Student: The target is the PIN toxin from Bacteroidales: MRYLIDTNILLFYASDDFDSLTSDVLQILDDYENRIYVSSESVKEAIHLFQNNRIKTKKWKSARDIFSFIENDWGITIDYIQKEHLYTFAGLETVSGHNDPADRLIIAQAITEKMPLISSDHKFELYREYHLDFIYNKR

The starting binder is a nanobody: EVQLVESGGGLVQPGRSLTLSCAASGSISSFNLMGWYRQAPGKQRELVAAIKFTSTKYADSVKGRFTISRDNAKNSIYLQMNSLRPEDTALYYCARLLNIYTDYDYWGQGTQVTVSS

Modelled complex:
């Protein structure tokens, strides 16, 4: 099965902070039959956080190291934003109560591809009416 | 870059046990998919066992006899082989896999296991 993770899940993964993952989320990430994806928007955010000294990891010596860690060390595929994701994103402007453009684009990406999205952000519940398959990592 | 070195092979009698070890020289993530393959003379290479964080897969021919494990602190994976049979005779390789269905980034050089009277 294919799963999309957001930035917070990526950072827990990166820091080996498995105690911040629910048993259901950890089981999904541990299953060798699953294919785990991360949005290019989340990669951009992680690069930004690293460049601003907001990431607590010693594994990365430069921001560019994240690509090798994601794709080689963790076996996560970067899912790049495409035109069809932007089309879905344009329809999400009618959702009130959540305004973060990066989060809304990641959500649009998950909806477009009919891929479950794993996140710790409870506000993603607002998008179930837009057919988001949301897996909540309740902490 | 990751280098993998297998050890623990040898000549053993049927019914005995061996433990294979695979030491990695580079960083291995807790969520890397790692595995053991084997190739007997004249046969195709086959997956014997694979492990991610805790989830495991075994070839049907070894289920109940072989156990794969990992020790991330030692940057190593292991294959405990019990109740060895002559058909387990092969060169055993440690590998890092991109997914369970395809070959992957790194192989070790292999360690020979020979099971015979």
């Amino acid at each position: 099965m294919r799963y999309l993770i957001d930035t917070n899940i990526l950072l827990f993964y990166a820091s080996d902070d498995f105690d911040s993952l629910t048993s259901d989320v950890l089981q999904i990430l541990d299953d060798y039959e699953n294919r785990i994806y991360v949005s290019s928007e989340s990669v951009k955010e992680a690069i930004h956080l690293f460049q601003n000294n907001r990431i607590k990891t010693k594994k990365w010596k430069s921001a560019r190291d994240i690509f090798s860690f994601i794709e080689n060390d963790w076996g996560i595929t970067i899912d790049y934003i495409q035109k069809e994701h932007l089309y879905t994103f344009a329809g999400l402007e009618t959702v009130s109560g959540h305004n973060d453009p990066a989060d809304r684009l990641i959500i649009a990406q998950a909806i477009t591809e009919k891929m479950p999205l794993i996140s710790s952000d409870h506000k993603f519940e607002l998008y179930r009416e837009y057919h988001l398959d949301f897996i909540y990592n309740k902490r | 870059e990751v280098q993998l070195v297998e050890s623990g092979g040898g000549l053993v009698q049927p019914g005995r046990s061996l433990t294979l070890s695979c030491a990695a020289s580079g960083s291995i993530s807790s969520f890397n998919l790692m595995g053991w393959y084997r190739q007997a003379p004249g046969k195709q290479r086959e997956l014997v066992a694979a492990i991610k964080f805790t989830s495991t897969k075994y070839a049907d021919s070894v289920k109940g006899r072989f156990t794969i494990s990992r020790d991330n602190a030692k940057n190593s994976i292991y294959l405990q082989m019990n109740s060895l049979r002559p058909e387990d005779t092969a060169l055993y390789y440690c590998a890092r896999l991109l997914n369970i269905y395809t070959d992957y980034d790194y192989w070790g050089q292999g360690t020979q296991v020979t099971v015979s009277s």

Where do they meet?

Tutor: Every structure and outcome here is a computational prediction, not an assay result. Numbering runs sequentially along each chain. The binder's F31 in CDR1 and F53 in CDR2 cover a hydrophobic patch formed by target Y13, F18, L26 and L29. CDR2 also hydrogen-bonds to target D30, while CDR3 reaches target Y32, E33 and N72.

Student: Binder S55 in CDR2 hydrogen-bonds to target D30. How does S55N compare with the start?

Tutor: Its predicted affinity matches closely. Asparagine keeps those bonds and adds contact with target Y32, but the start remains the working design.

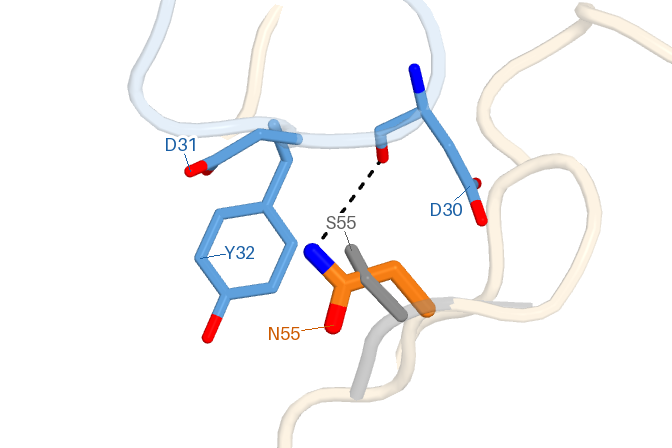
S55N beside target D30, D31 and Y32, with the old side chain gray, the new one orange and target residues blue. The close-ups each come from a single predicted structure, whose polar contacts are dashed; the description keeps to bonds found in a majority of the models.

Student: Binder L33 in CDR1 rests against target Y32. Does L33M make the association less stable?

Tutor: No, modelled stability is about the same. Methionine offers similar hydrophobic contact, and L33 stays.

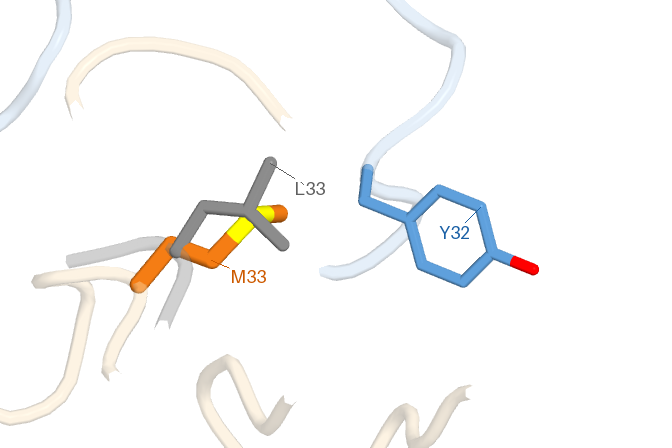
L33M beside target Y32.

Student: Binder S30 touches target F18, and binder Y101 hydrogen-bonds to target E33. What is expected of S30Y+Y101G?

Tutor: Probably unchanged binding, so neither is kept. The new tyrosine still meets F18, and glycine gives up the E33 bond, which may be dispensable.

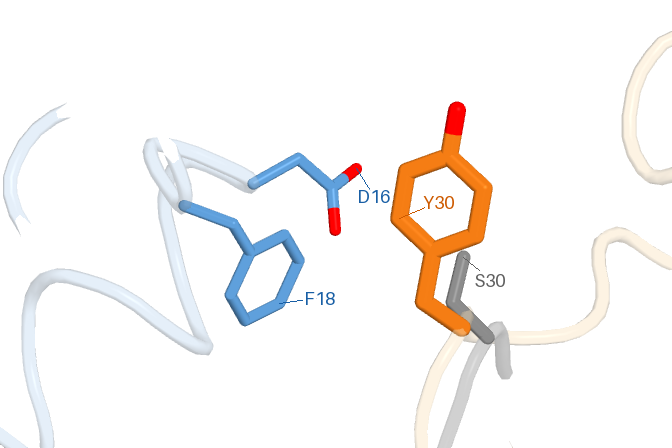
S30Y beside target D16 and F18.

Student: Binder S29 grazes target D73 and W74, F31 covers the patch, and S55 bonds to target D30. Does S29T+F31H+S55R affect binding at all?

Tutor: Yes, it greatly weakens predicted binding, leaving no reliable placement for the binder. Polar histidine may suit the patch poorly, or arginine may crowd CDR2; their effects cannot be separated.

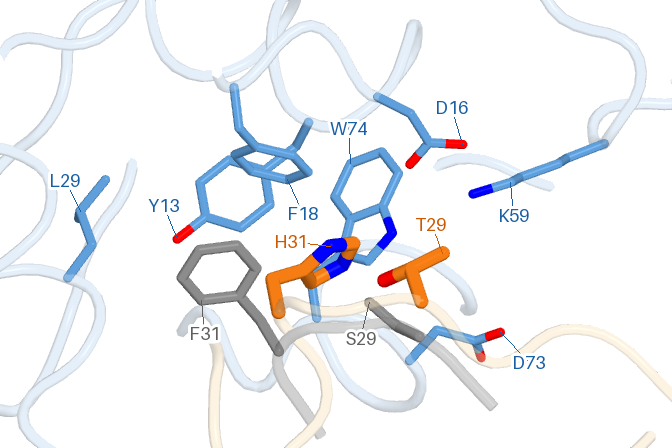
F31H and S29T with target Y13, F18, L29, D73 and W74.

Student: Starting from those same S29 and F31 contacts, is S29N+F31I expected to enhance or reduce affinity?

Tutor: It is expected to enhance it, and becomes the working design. Asparagine bonds to the backbone of target Y13 and lies against F18 and W74, while isoleucine retains target Y13, F18 and L29. Together they may seat CDR1 better.

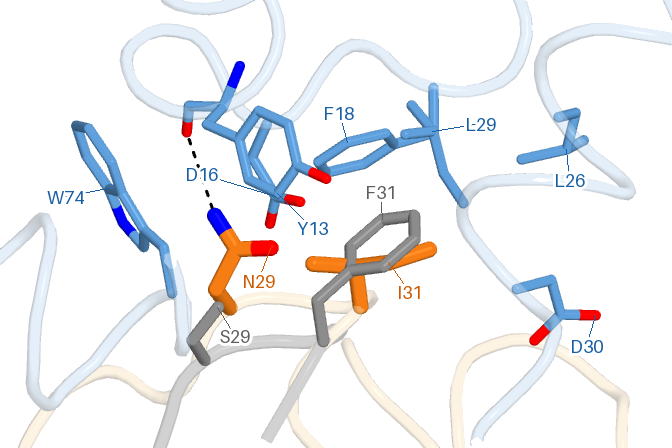
F31I and S29N with target Y13, F18, L29 and W74.

Student: Binder N32 in CDR1 bonds to the backbone of target D73. How does N32S compare?

Tutor: It outperforms the working design in predicted affinity and is kept. Serine preserves that bond and adds one to D73's side chain, suggesting that a small hydroxyl fits well beside the carboxylate.

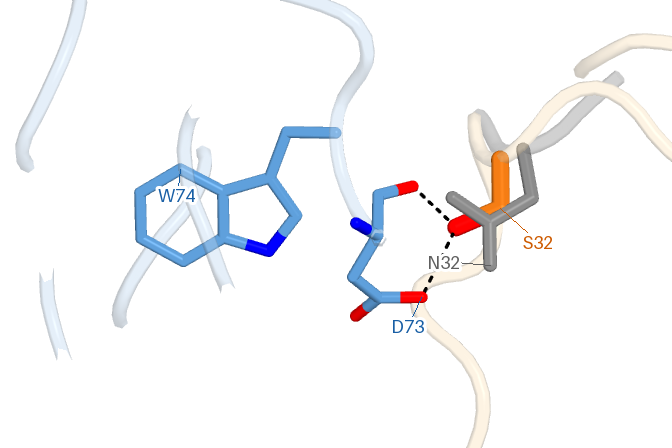
N32S beside target D73 and W74.

Student: Binder I31 sits on the patch, and K57 against target Y32. Does I31L+K57A destabilize the association?

Tutor: Yes, the modelled association is less stable. Both retain their partners, and leucine adds target D30, but binder F53 loses target F18. Leucine's different branching may disturb the shared packing, though alanine could contribute.

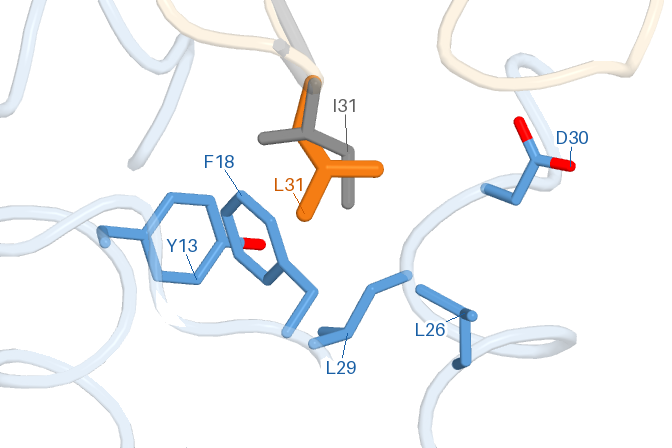
I31L with target Y13, F18, L29 and D30.

Student: Binder K52 in CDR2 bonds to the backbone of target L29 and touches D30. What is expected of K52Q?

Tutor: Binding is predicted to diminish sharply. Glutamine keeps those contacts and even adds a bond to target Y32's backbone, while binder I31 loses target L29. Lysine's positive charge probably matters beside the target's acidic D30 and D31.

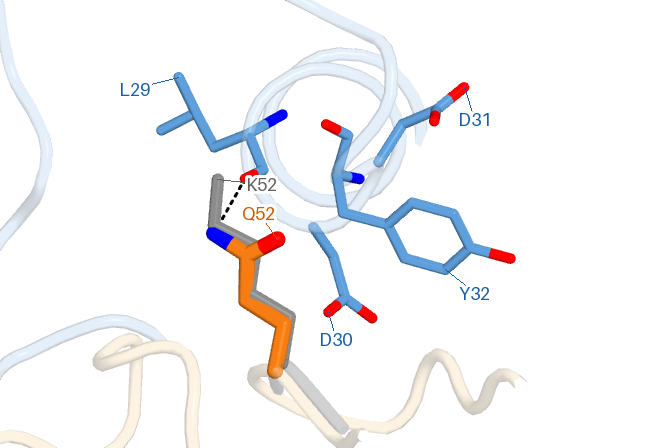
K52Q with target L29, D30, D31 and Y32.

Student: Binder N29 contacts target Y13, F18 and W74; F53 contacts target F18, L26 and D30; and L98 touches target N72. Does N29K+F53Y+L98Q do anything?

Tutor: Yes, computed binding is far weaker. Lysine shifts to target A14's backbone and D16, keeping W74; tyrosine loses F18; and glutamine bonds to target E71's backbone. Reduced coverage of F18 is a plausible cause.

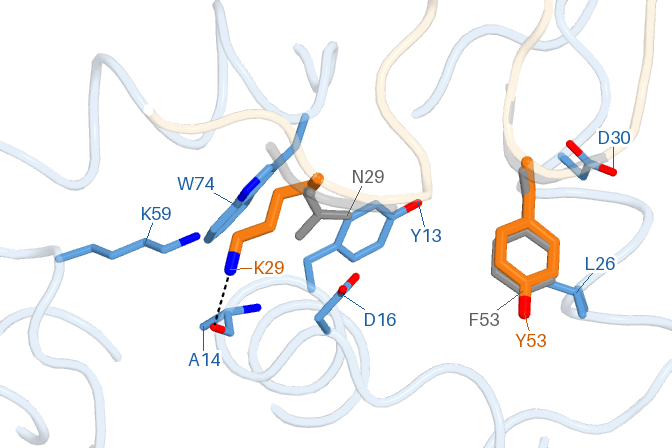
N29K and F53Y with target A14, D16, L26, D30 and W74.

Student: Binder I31 covers the patch, T56 grazes target Y32, and R96 touches target N72 and forms a salt bridge with D73. Is I31M+T56V+R96S enhancing or reducing?

Tutor: It is expected to reduce affinity. Methionine and valine keep the old contacts, but serine loses the salt bridge, and binder S55 loses bonds to target D30. Those polar losses may explain it.

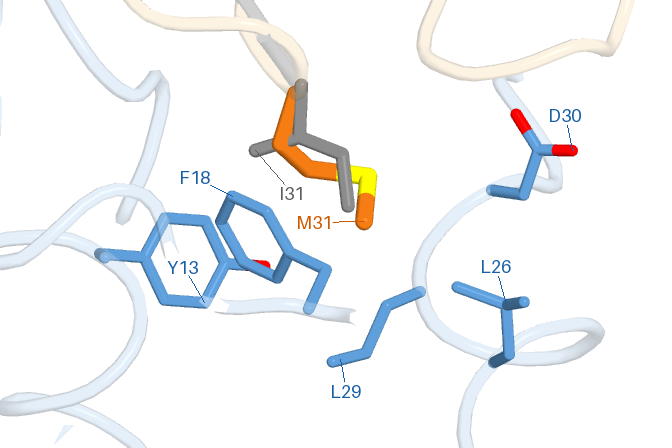
I31M with target Y13, F18 and L29.

Student: Binder S32 bonds to target D73, and T54 to target D30. How does S32L+T54H compare?

Tutor: It falls far short in predicted affinity, with no trustworthy bound structure to inspect. Leucine lacks serine's hydroxyl and may crowd D73, but this variant alone cannot assign blame.

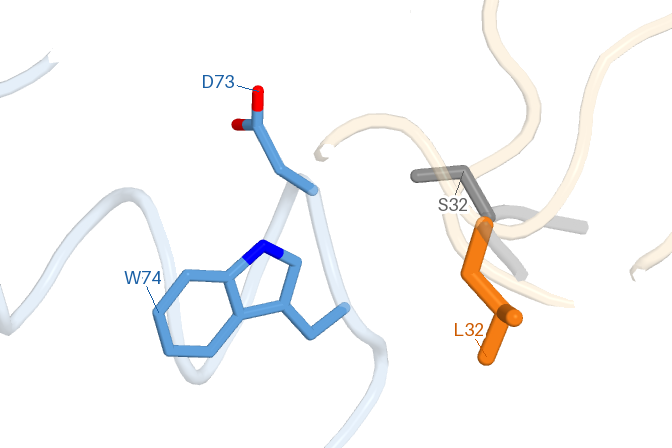
S32L beside target D73 and W74.

Student: Binder N29 bonds to target Y13, L98 touches target N72, and D103 has no lasting contact. Does N29S+L98R+D103P make the association less stable?

Tutor: No, it is predicted to be more stable, and all three changes are kept. Serine bonds to target D16 and arginine to N72, while proline stays off the target. The added net positive charge may suit this acidic surface.

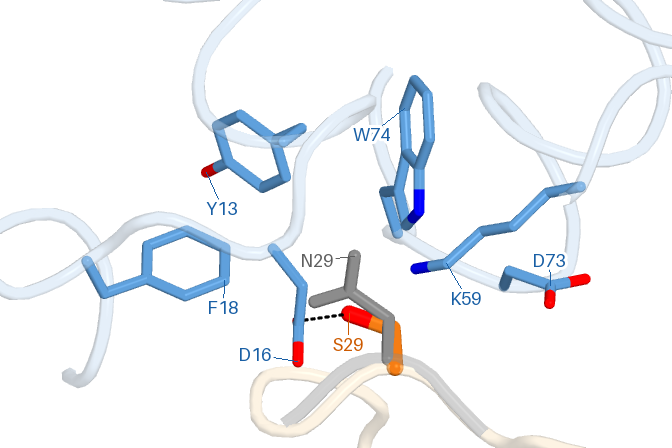
N29S with target Y13, D16, F18 and W74.

Student: Binder T54 bonds to target D30 through both backbone and side chain. What is expected of T54H alone?

Tutor: Probably unchanged binding, so it is not adopted. Only the backbone bond survives, which seems sufficient. That points to S32L in the earlier pair, although the background differs.

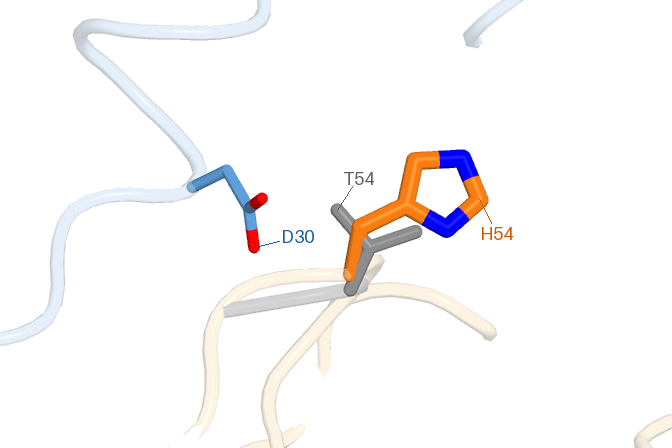
T54H beside target D30.

Student: Binder K57 lies against target Y32, and L97 brushes target N72. Does K57Y+L97M do anything?

Tutor: Not really; it is predicted to be neutral and is left out. Tyrosine keeps the Y32 contact and methionine makes none that lasts, so lysine seems unnecessary at 57.

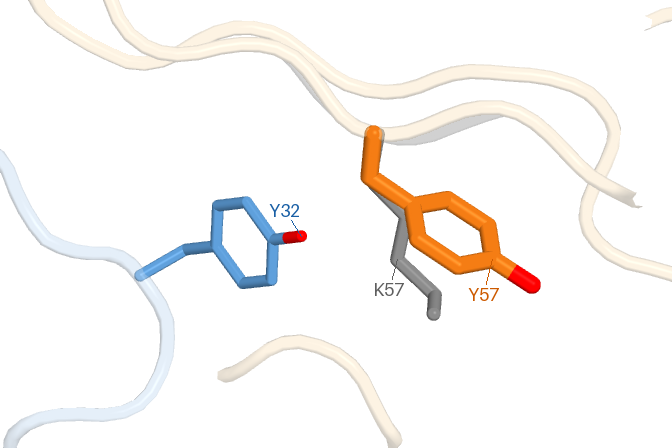
K57Y beside target Y32.

Student: Binder T54 bonds to target D30, while D105 and Y106 in CDR3 lack steady contacts. Is T54V+D105A+Y106H enhancing or reducing?

Tutor: It is expected to enhance affinity and becomes the working design. Valine keeps the backbone bond, and histidine reaches target N72. Binder R96 gains a bond to N72's backbone, and binder S29 gains one to target D73 as S32 loses one. Removing another negative charge may help, but no change is isolated.

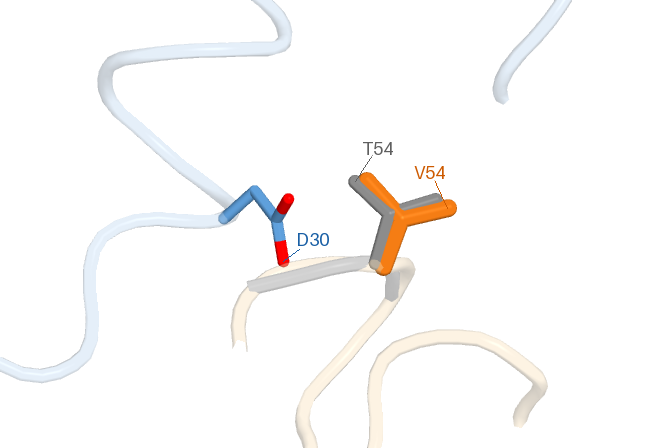
T54V beside target D30.

Student: Binder I31 covers the patch, S32 now rests on target D73, and R98 contacts target E71 and N72. How does I31F+S32H+R98K compare?

Tutor: Its predicted affinity falls far short. Phenylalanine adds target L21 and L26, and histidine bonds to the backbones of N72 and D73. However, lysine disengages and CDR1 loses its bonds to target D16, perhaps because the larger rings displace the loop.

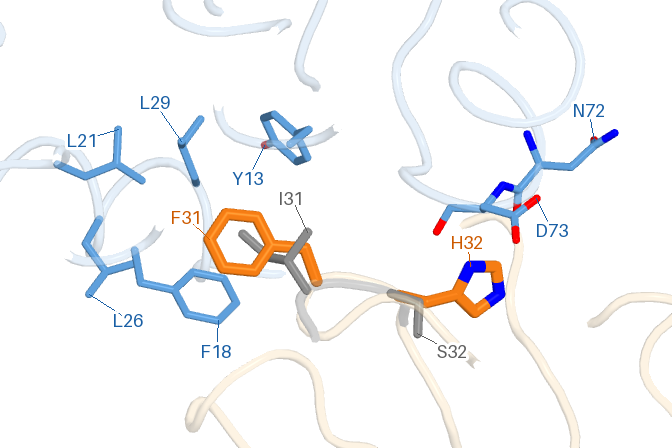
I31F and S32H with target F18, L21, L26, N72 and D73.

Student: Binder F53 touches target F18, L26 and D30. What is expected of F53L?

Tutor: Probably unchanged binding, and F53 stays. Leucine loses F18 but keeps the rest, including the backbone bond to D30. Losing that F18 contact therefore seems insufficient to explain the earlier variant containing F53Y.

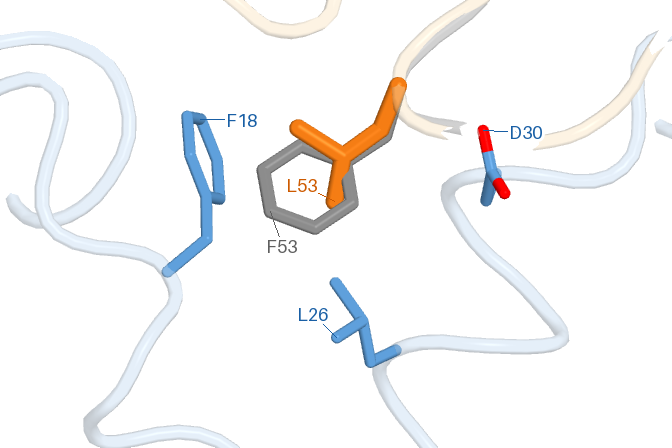
F53L with target F18, L26 and D30.

Student: Binder S32 touches target D73, K57 touches target Y32, and R98 bonds to target N72. Does S32N+K57Y+R98K affect binding?

Tutor: Yes, predicted binding weakens greatly. Asparagine and tyrosine keep their partners, but lysine only skims the target, and binder S29 and R96 lose bonds to D73 and N72. Since K57Y appeared tolerated before, suspicion falls on S32N and R98K.

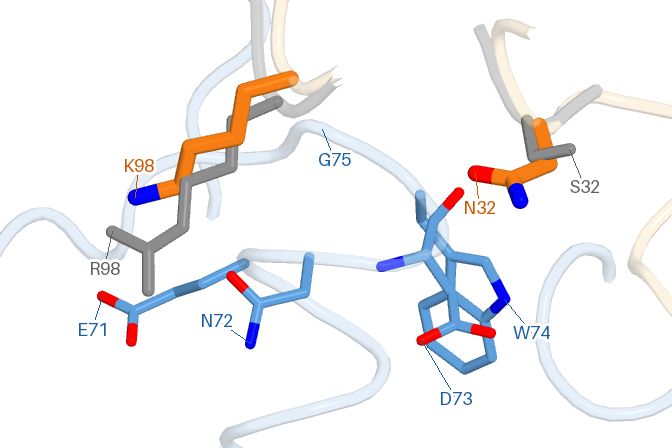
R98K and S32N with target E71, N72, D73 and G75.

Student: Which design is best overall?

Tutor: The one carrying S29S's original serine again, together with F31I+N32S+T54V+L98R+D103P+D105A+Y106H. It has a confidently modelled interface and is predicted to bind far better than the start: EVQLVESGGGLVQPGRSLTLSCAASGSISSISLMGWYRQAPGKQRELVAAIKFVSTKYADSVKGRFTISRDNAKNSIYLQMNSLRPEDTALYYCARLRNIYTPYAHWGQGTQVTVSS

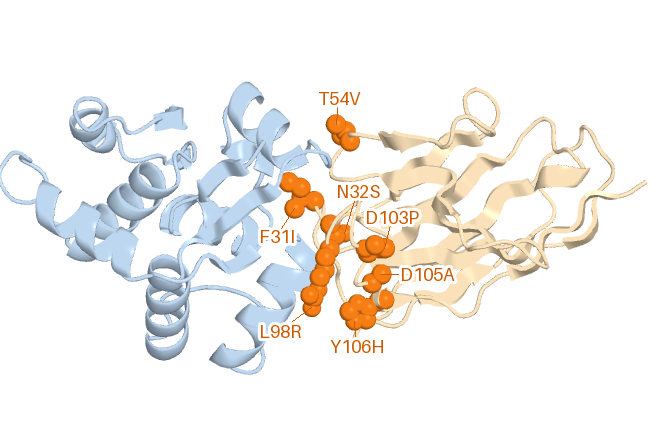
The final complex, with the target pale blue, the binder pale orange and side chains that differ from the start as orange spheres.

Student: What does this target want from a binder?

Tutor: The predictions favor hydrophobic cover for its patch, with isoleucine at binder position 31 and phenylalanine or leucine at 53. Small serines at 29, 30 and 32 fit against target D16 and D73. In CDR2, they favor lysine at 52 and backbone bonds from 53 through 55 to target D30, with some freedom in the side chains at 54 and 57. In CDR3, they favor arginines at 96 and 98 against target E71 to D73, and fewer acidic residues, though that evidence comes from combined changes.

They argue against removing the charge at 52 or enlarging 32, and more tentatively against histidine at 31 or replacing either arginine. Extra contacts alone do not ensure better predicted binding.